# Side-chain swaps in a nanobody against a sulfurtransferase

The target is a sulfurtransferase from Pseudomonadota.

Target sequence: MTAVLYYRNMQHFTMQVNGKEILCDGEGYLLDLDAWSEDYVVAAAEREGLELTDEHWQVIHFIRDFHEKHGVQAPVRDMIKHFRTAWGRDKGNSRYLHRIFPKGGPQKQGNRLAGVRKPKGEH

Starting nanobody, numbered sequentially rather than by an antibody scheme: QLQLVESGGGLVQAGGSMRLSCAASGFFTPIAWGWHRQAPGKQRELVAKIGYLRTSYDDSVKGRFTISRDNTKNTVYLQMNSLKVEDTAVYYCAATVMIGGKRTPYWGQGTQVTVSS

Here is the predicted structure of the unmutated complex.
Amino acid sequence: MTAVLYYRNMQHFTMQVNGKEILCDGEGYLLDLDAWSEDYVVAAAEREGLELTDEHWQVIHFIRDFHEKHGVQAPVRDMIKHFRTAWGRDKGNSRYLHRIFPKGGPQKQGNRLAGVRKPKGEH
Amino acid sequence: QLQLVESGGGLVQAGGSMRLSCAASGFFTPIAWGWHRQAPGKQRELVAKIGYLRTSYDDSVKGRFTISRDNTKNTVYLQMNSLKVEDTAVYYCAATVMIGGKRTPYWGQGTQVTVSS
């Protein structure tokens, strides 16, 4: 069963961030990881219709710290473990994280905004 | 908008230990913290910093100082062991918050640490 394994060659697009064009793939992930900035996060959130809050910034910076320390995307269970302590059980759970990141949850929208590669596997 | 309150400084003999604390009050939660120090006649220097997971230290304090944070109390700590006279300085807490999409630093007023021989 080999007929459907392929990478979709999505059209890239650009965003303006501080007068520079920042290149993204068709799913919205930053192509040049070194181009990330908090200004990129603001521009990407505006494009996705997301109003950034203090909680969003906490998750985004947690994801980046996790990636810098471990070399991989933060699993949702590690986010939950961390934010359950910081925010309490009412907010430190998968449902709340998906609610504040409505376009694919923390694992997709959160990683897109944090400038970290999308998770392997599921489509 | 964010107020930082340091505590725990004072006089200690060389070889001793001391723990500094810094609590943040206000609407925003820091994404990162730092401890800086300024010895008499010197420029302020970074001692230690902590993000959510990553820590880093100035070489002069590695192995002796430990930075940690307690997110439930919005507090950062600096545990200082094996203190030396050279560690004598005013220690400043720093916190970084995100306001309007910008990294915004805040500073405490400082606490004196004096290490006697």

None of these binders has been made or tested, and all structures and binding effects are computed predictions.

## Design 1: R54K + M98W

The expected effect of R54K + M98W is much weaker binding. In the parent, here the starting nanobody, R54 in CDR2 forms a salt bridge with target E68, while M98 in CDR3 rests against target E38 and W57. Lysine keeps the charge but loses arginine's broad guanidinium group, and tryptophan replaces a flexible chain with rigid rings. The variant cannot be placed reliably on the target, so contacts cannot show which swap is responsible.

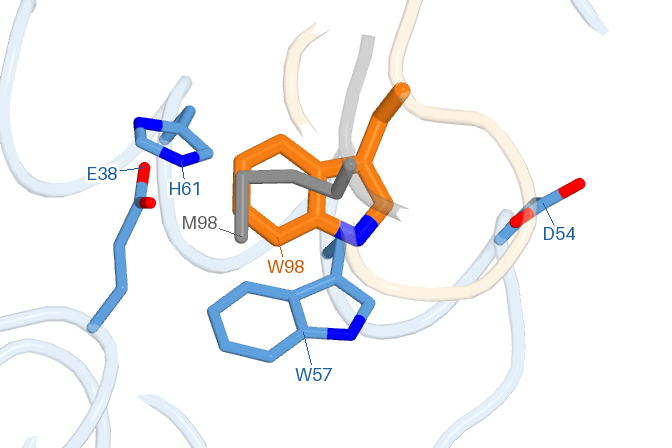
M98W near target E38, D54, W57 and H61, with the old side chain gray, the new one orange and target residues blue. Each close-up shows one of several predicted models, with close polar atoms joined by dashes; the discussion ignores those that don't recur across predictions.

## Design 2: R54K + R103W

In the prediction, R54K + R103W appears highly detrimental to binding. Both parent arginines pair with target glutamates: R54 with E68, and R103, in CDR3, with E38. Tryptophan cannot form a salt bridge, which may explain the loss. However, no dependable complex emerges, and R54K, shared with design 1, could also contribute.

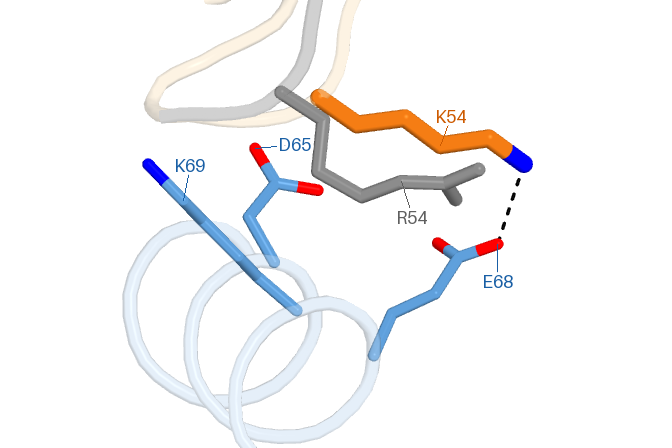
R54K beside target D65, E68 and K69.

## Design 3: F28L

For F28L, the predicted result is poorer binding. The parent's F28, in CDR1, only grazes target D54. The smaller leucine lies against target T85 instead, and the nanobody sits differently on the target. The ring may help shape the loop, and a contact gained in a new orientation need not be a net gain.

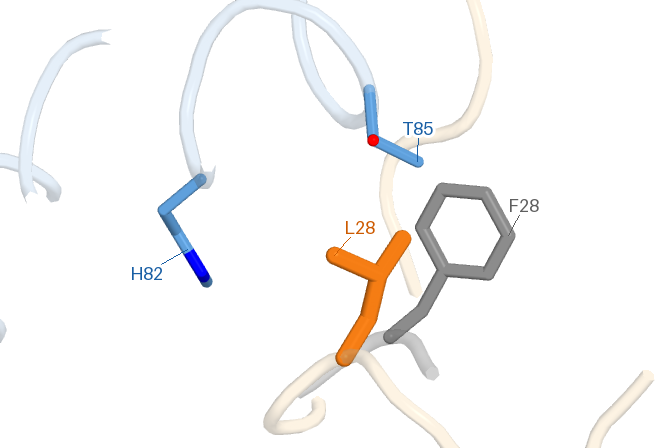
F28L near target H82 and T85, with the old binder superimposed on the new pose.

## Design 4: I31S + M98Y

The I31S + M98Y form is predicted to perform far worse than the parent. Binder I31, in CDR1, presses against target H61, and small, polar serine offers that ring much less surface. Tyrosine meanwhile puts a stiff ring where methionine meets target E38 and W57. Either could hurt, and the bound arrangement is too uncertain to separate them.

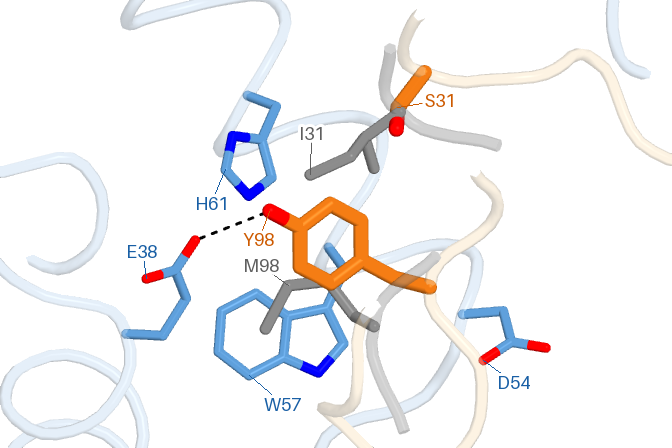
I31S + M98Y with target E38, D54, W57 and H61.

## Design 5: T29R + L53P

The T29R + L53P variant is expected to bind much less tightly than the parent. In CDR1, T29 hydrogen-bonds to target D54 and touches Q58. In CDR2, L53 lies against target F62, D65 and F66, with a backbone hydrogen bond to D65. Arginine may be too long to replace threonine, while proline restricts the backbone and lacks an amide hydrogen. No reliable complex is available to check either idea.

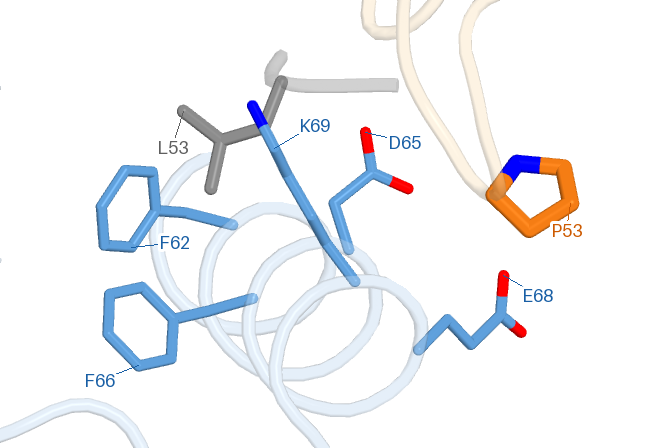
L53P, overlaid on the parent's pose, with target F62, D65, F66, E68 and K69.

## Design 6: F28L + L53I

F28L + L53I is predicted to weaken binding greatly, and the model finds no convincing placement. Isoleucine keeps binder position 53 hydrophobic, as suits target F62 and F66, but branches closer to the backbone. Because F28L is already unfavorable alone, this result cannot establish that such branching is harmful.

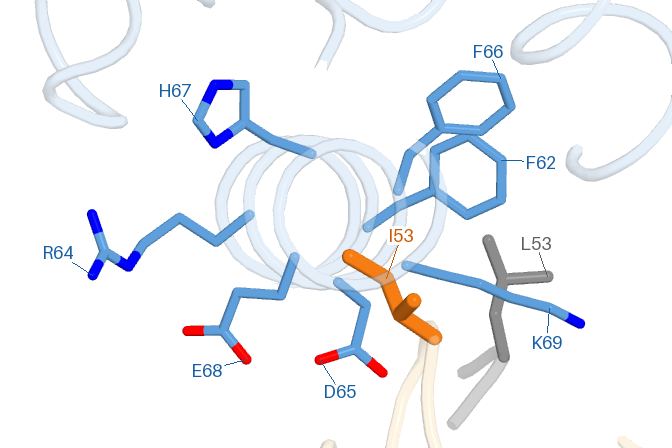
L53I, overlaid on the parent's pose, among target residues including F62, D65, F66 and K69.

## Design 7: F28Y + M98E

As modelled, F28Y + M98E appears very damaging to binding. The first swap adds a hydroxyl to a binder ring that scarcely reaches target D54. The second introduces a negative charge where methionine meets target E38 and W57. Repulsion from E38 is plausible, but the swaps are not separated and the variant's position is uncertain.

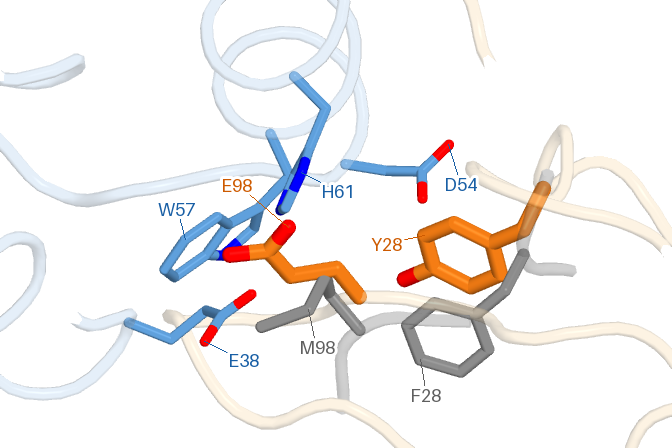
F28Y + M98E, overlaid on the parent's pose, with target E38, D54, W57 and H61.

## Design 8: Y52F + L53V

The computed verdict on Y52F + L53V is improved binding, and this design becomes the parent. In CDR2, F52 keeps tyrosine's contacts with target Q58, H61, F62 and H82. It no longer packs against target D65, although the backbone hydrogen bond survives. V53 retains leucine's contacts and adds target K69, while binder T29 loses a hydrogen bond to target D54. The trimmer, nonpolar pair may fit this helical surface better, though neither swap can take the credit alone.

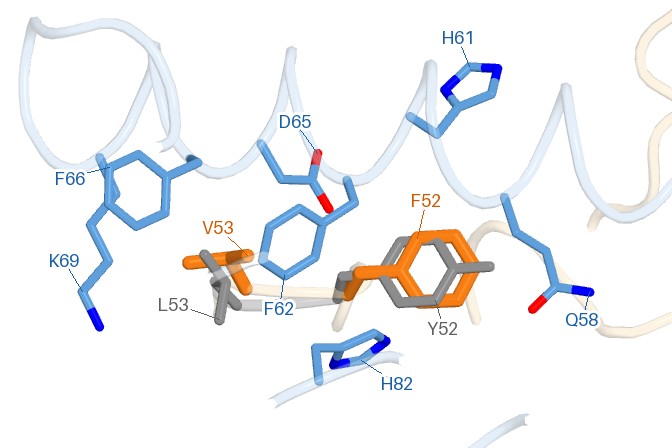
Y52F + L53V with target Q58, H61, F62, D65, F66, K69 and H82.

## Design 9: F52N + M98I

Against the target, F52N + M98I is predicted to fare far worse than the new parent. Asparagine is small and polar, so it probably cannot replace the binder's ring among target H61, F62 and H82. Isoleucine stays hydrophobic but is shorter and stiffer than methionine. Without a trustworthy complex, the share of each swap is unknown.

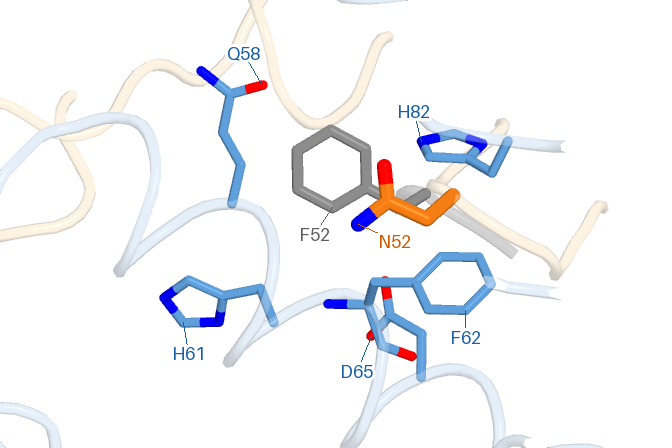
F52N with target Q58, H61, F62, D65 and H82.

## Design 10: T29Q

The T29Q variant is expected to bind less tightly than the parent. In this parent, T29 both touches and hydrogen-bonds to target Q58. Glutamine keeps the contact but loses the bond, perhaps because its polar group lies farther from the backbone. A new contact between binder M98 and target H61 apparently does not compensate.

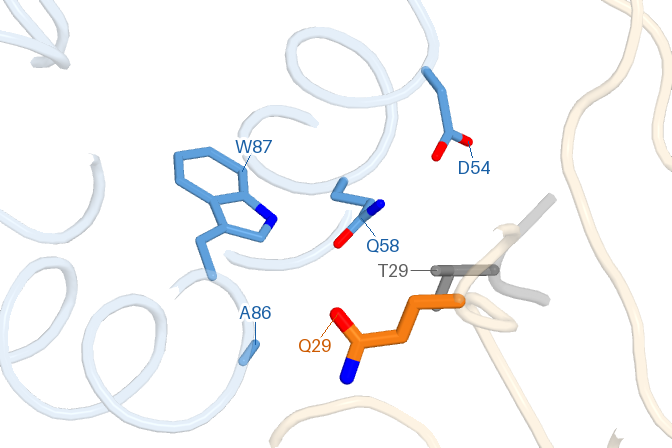
T29Q with target D54, Q58, A86 and W87.

## Design 11: K102N

K102N is expected to leave binding about the same, so the parent is retained. K102, in CDR3, forms a salt bridge with target D39, whereas asparagine makes no consistent contact. The bridge seems to add little, as can happen when pairing two charges barely repays the cost of removing their surrounding water.

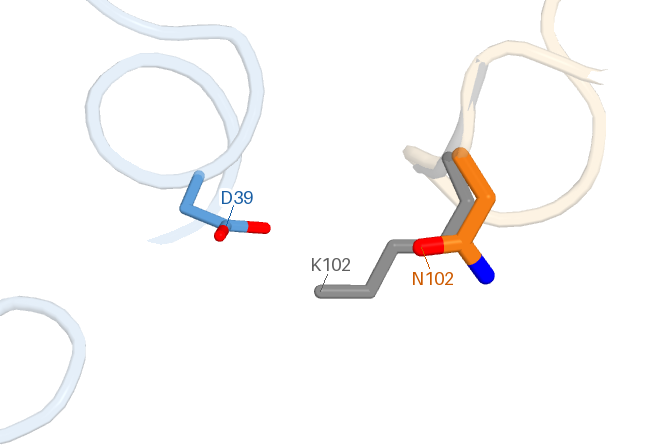
K102N beside target D39.

## Design 12: F52N + G101H

F52N + G101H appears strongly detrimental to predicted binding, with no well-defined complex. The binder again loses the ring that meets target H61, F62 and H82. G101, in CDR3, just brushes target E38, D39, V42 and W57, and histidine could crowd them or alter the loop. Both F52N designs fare badly, which suggests the ring matters, although each carries another swap.

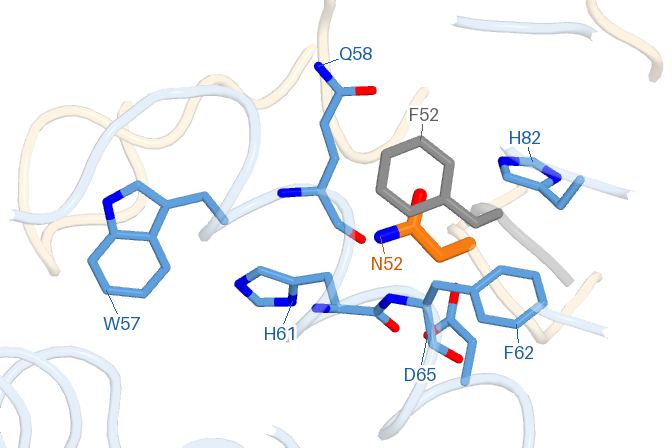
F52N, overlaid on the parent's pose, with target W57, Q58, H61, F62, D65 and H82.

## Design 13: M98D

For M98D, the prediction comes down to much poorer binding. This swap isolates binder position 98. Methionine can mould itself against target W57 and E38, whereas aspartate is short and carries the same charge as E38. Lost packing and repulsion are reasonable inferences, although the variant has no reliable placement to confirm them.

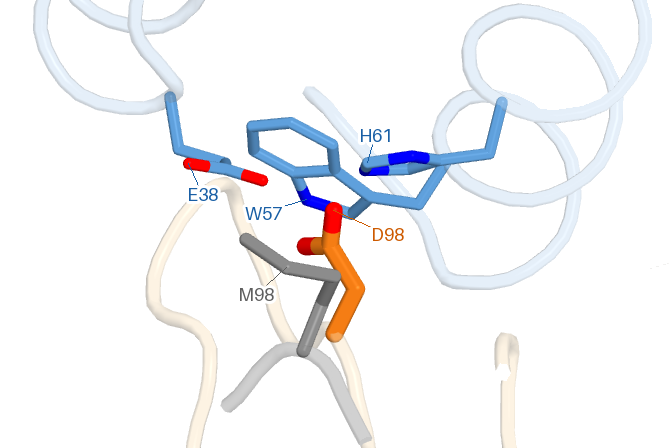
M98D, overlaid on the parent's pose, with target E38, W57 and H61.

## Design 14: F27N + F28Y

The F27N + F28Y form is predicted to outperform the parent, and both swaps are carried forward. These CDR1 positions only skim target D54, before and after, so the contacts do not explain the gain. An effect on loop shape is possible. The result does show that Y28, also present in design 7, can be part of a favorable combination.

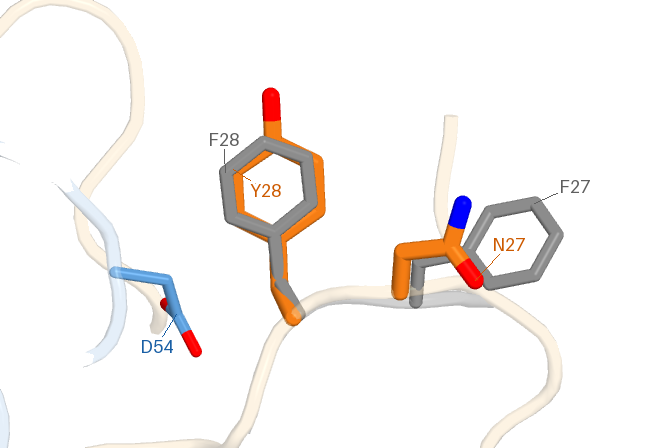
F27N + F28Y near target D54.

## Design 15: Y28H + M98S

By prediction, the Y28H + M98S variant should bind far less tightly than the parent. Histidine changes a binder ring at the fringe of the interface, while serine is probably too short to replace methionine against target E38 and W57. The result resembles that of M98D, but the complex is uncertain and Y28H may contribute.

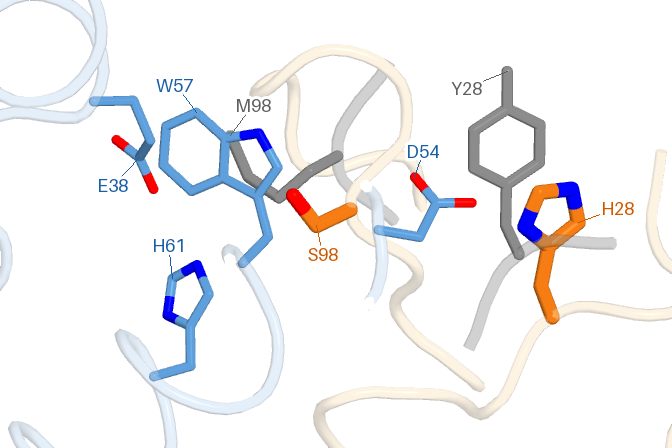
Y28H + M98S with target E38, D54, W57 and H61.

## Design 16: R54Y

R54Y is predicted to give stronger binding, and this design becomes the parent. Binder R54 touches target D65, E68 and K69, with a salt bridge to E68 and a backbone hydrogen bond to D65. Y54 keeps only the K69 contact, and binder V53 also loses its backbone bond to D65. These losses do not account for the gain. Perhaps a neutral ring suits the hydrocarbon stem of target K69 better than a positively charged neighbor does.

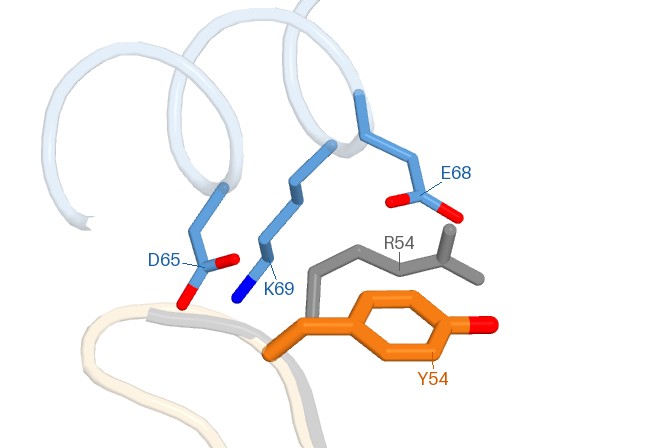
R54Y beside target D65, E68 and K69.

## Design 17: M98N + G101R

In the model, M98N + G101R appears severely detrimental to binding. N98 still touches target W57 but loses E38. R101 reaches target V42 and forms a salt bridge with E46. Elsewhere, binder Y28 settles against target D54, and binder K102 loses its bridge to target D39. The new contacts apparently cannot offset giving up methionine's nonpolar surface, glycine's flexibility, or both.

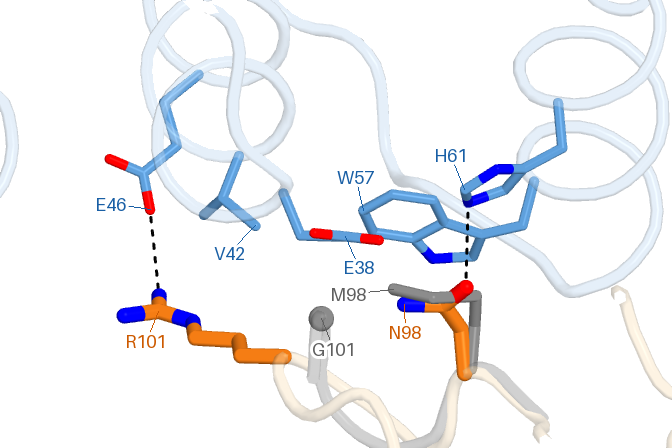
M98N + G101R with target E38, V42, E46, W57 and H61.

## Design 18: F52Y

The computed verdict on F52Y is poorer binding, so the parent stands. Restoring the hydroxyl keeps the ring's existing contacts and renews its packing against target D65, while framework residue T72 of the binder meets target T85. The hydroxyl may shed water without gaining enough in return. This single swap supports a role for Y52F in the gain of design 8.

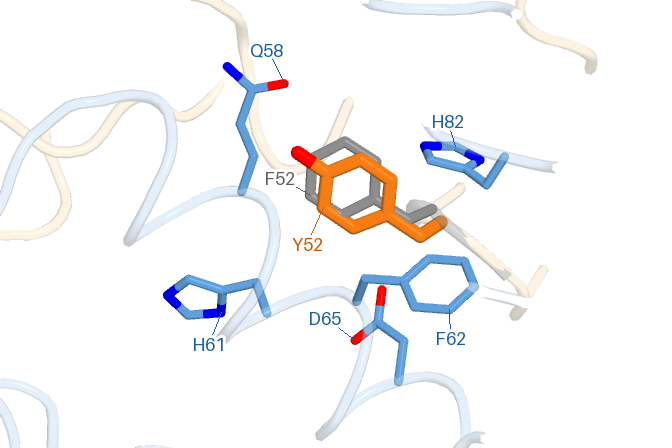
F52Y with target Q58, H61, F62, D65 and H82.

## The design with F27N + F28Y + Y52F + L53V + R54Y

Design 16 is the best overall. It is predicted to bind far better than the starting nanobody, and its interface is modelled with confidence.

Final sequence: QLQLVESGGGLVQAGGSMRLSCAASGNYTPIAWGWHRQAPGKQRELVAKIGFVYTSYDDSVKGRFTISRDNTKNTVYLQMNSLKVEDTAVYYCAATVMIGGKRTPYWGQGTQVTVSS

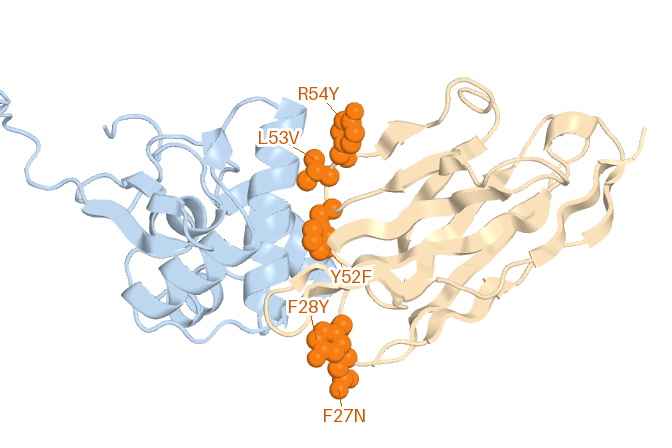
The whole final complex, with the target pale blue, the binder pale orange and side chains that differ from the start as orange spheres.

## What this target wants from a binder

In CDR2, the predictions favor uncharged, largely hydrophobic side chains against the target's helices. Position 52 prefers phenylalanine to tyrosine among target Q58, H61, F62 and H82, with its backbone bonded to D65. Compact valine at 53 fits against target F62, D65, F66 and K69, and tyrosine at 54 does better than arginine beside K69.

In CDR3, they favor keeping flexible, nonpolar M98 against target E38 and W57. Every design that replaces it fares far worse, although only aspartate is tried alone. Binder R103 supplies a positive partner for target E38, while the bridge from K102 to target D39 seems dispensable.

In CDR1, the favored design keeps short, polar T29 bonded to target D54 and Q58, and hydrophobic I31 against target H61. Binder N27 and Y28 are favored as a pair, for reasons the contacts leave open.

The predictions argue directly against leucine at binder position 28, glutamine at 29, tyrosine at 52 and aspartate at 98. Evidence from paired swaps also advises caution with serine at 31, asparagine at 52, proline at 53, lysine at 54, bulky residues at 101 and tryptophan at 103. Added contacts alone are a poor guide here, since some designs gain them and lose predicted affinity, while R54Y gives up a salt bridge and improves it.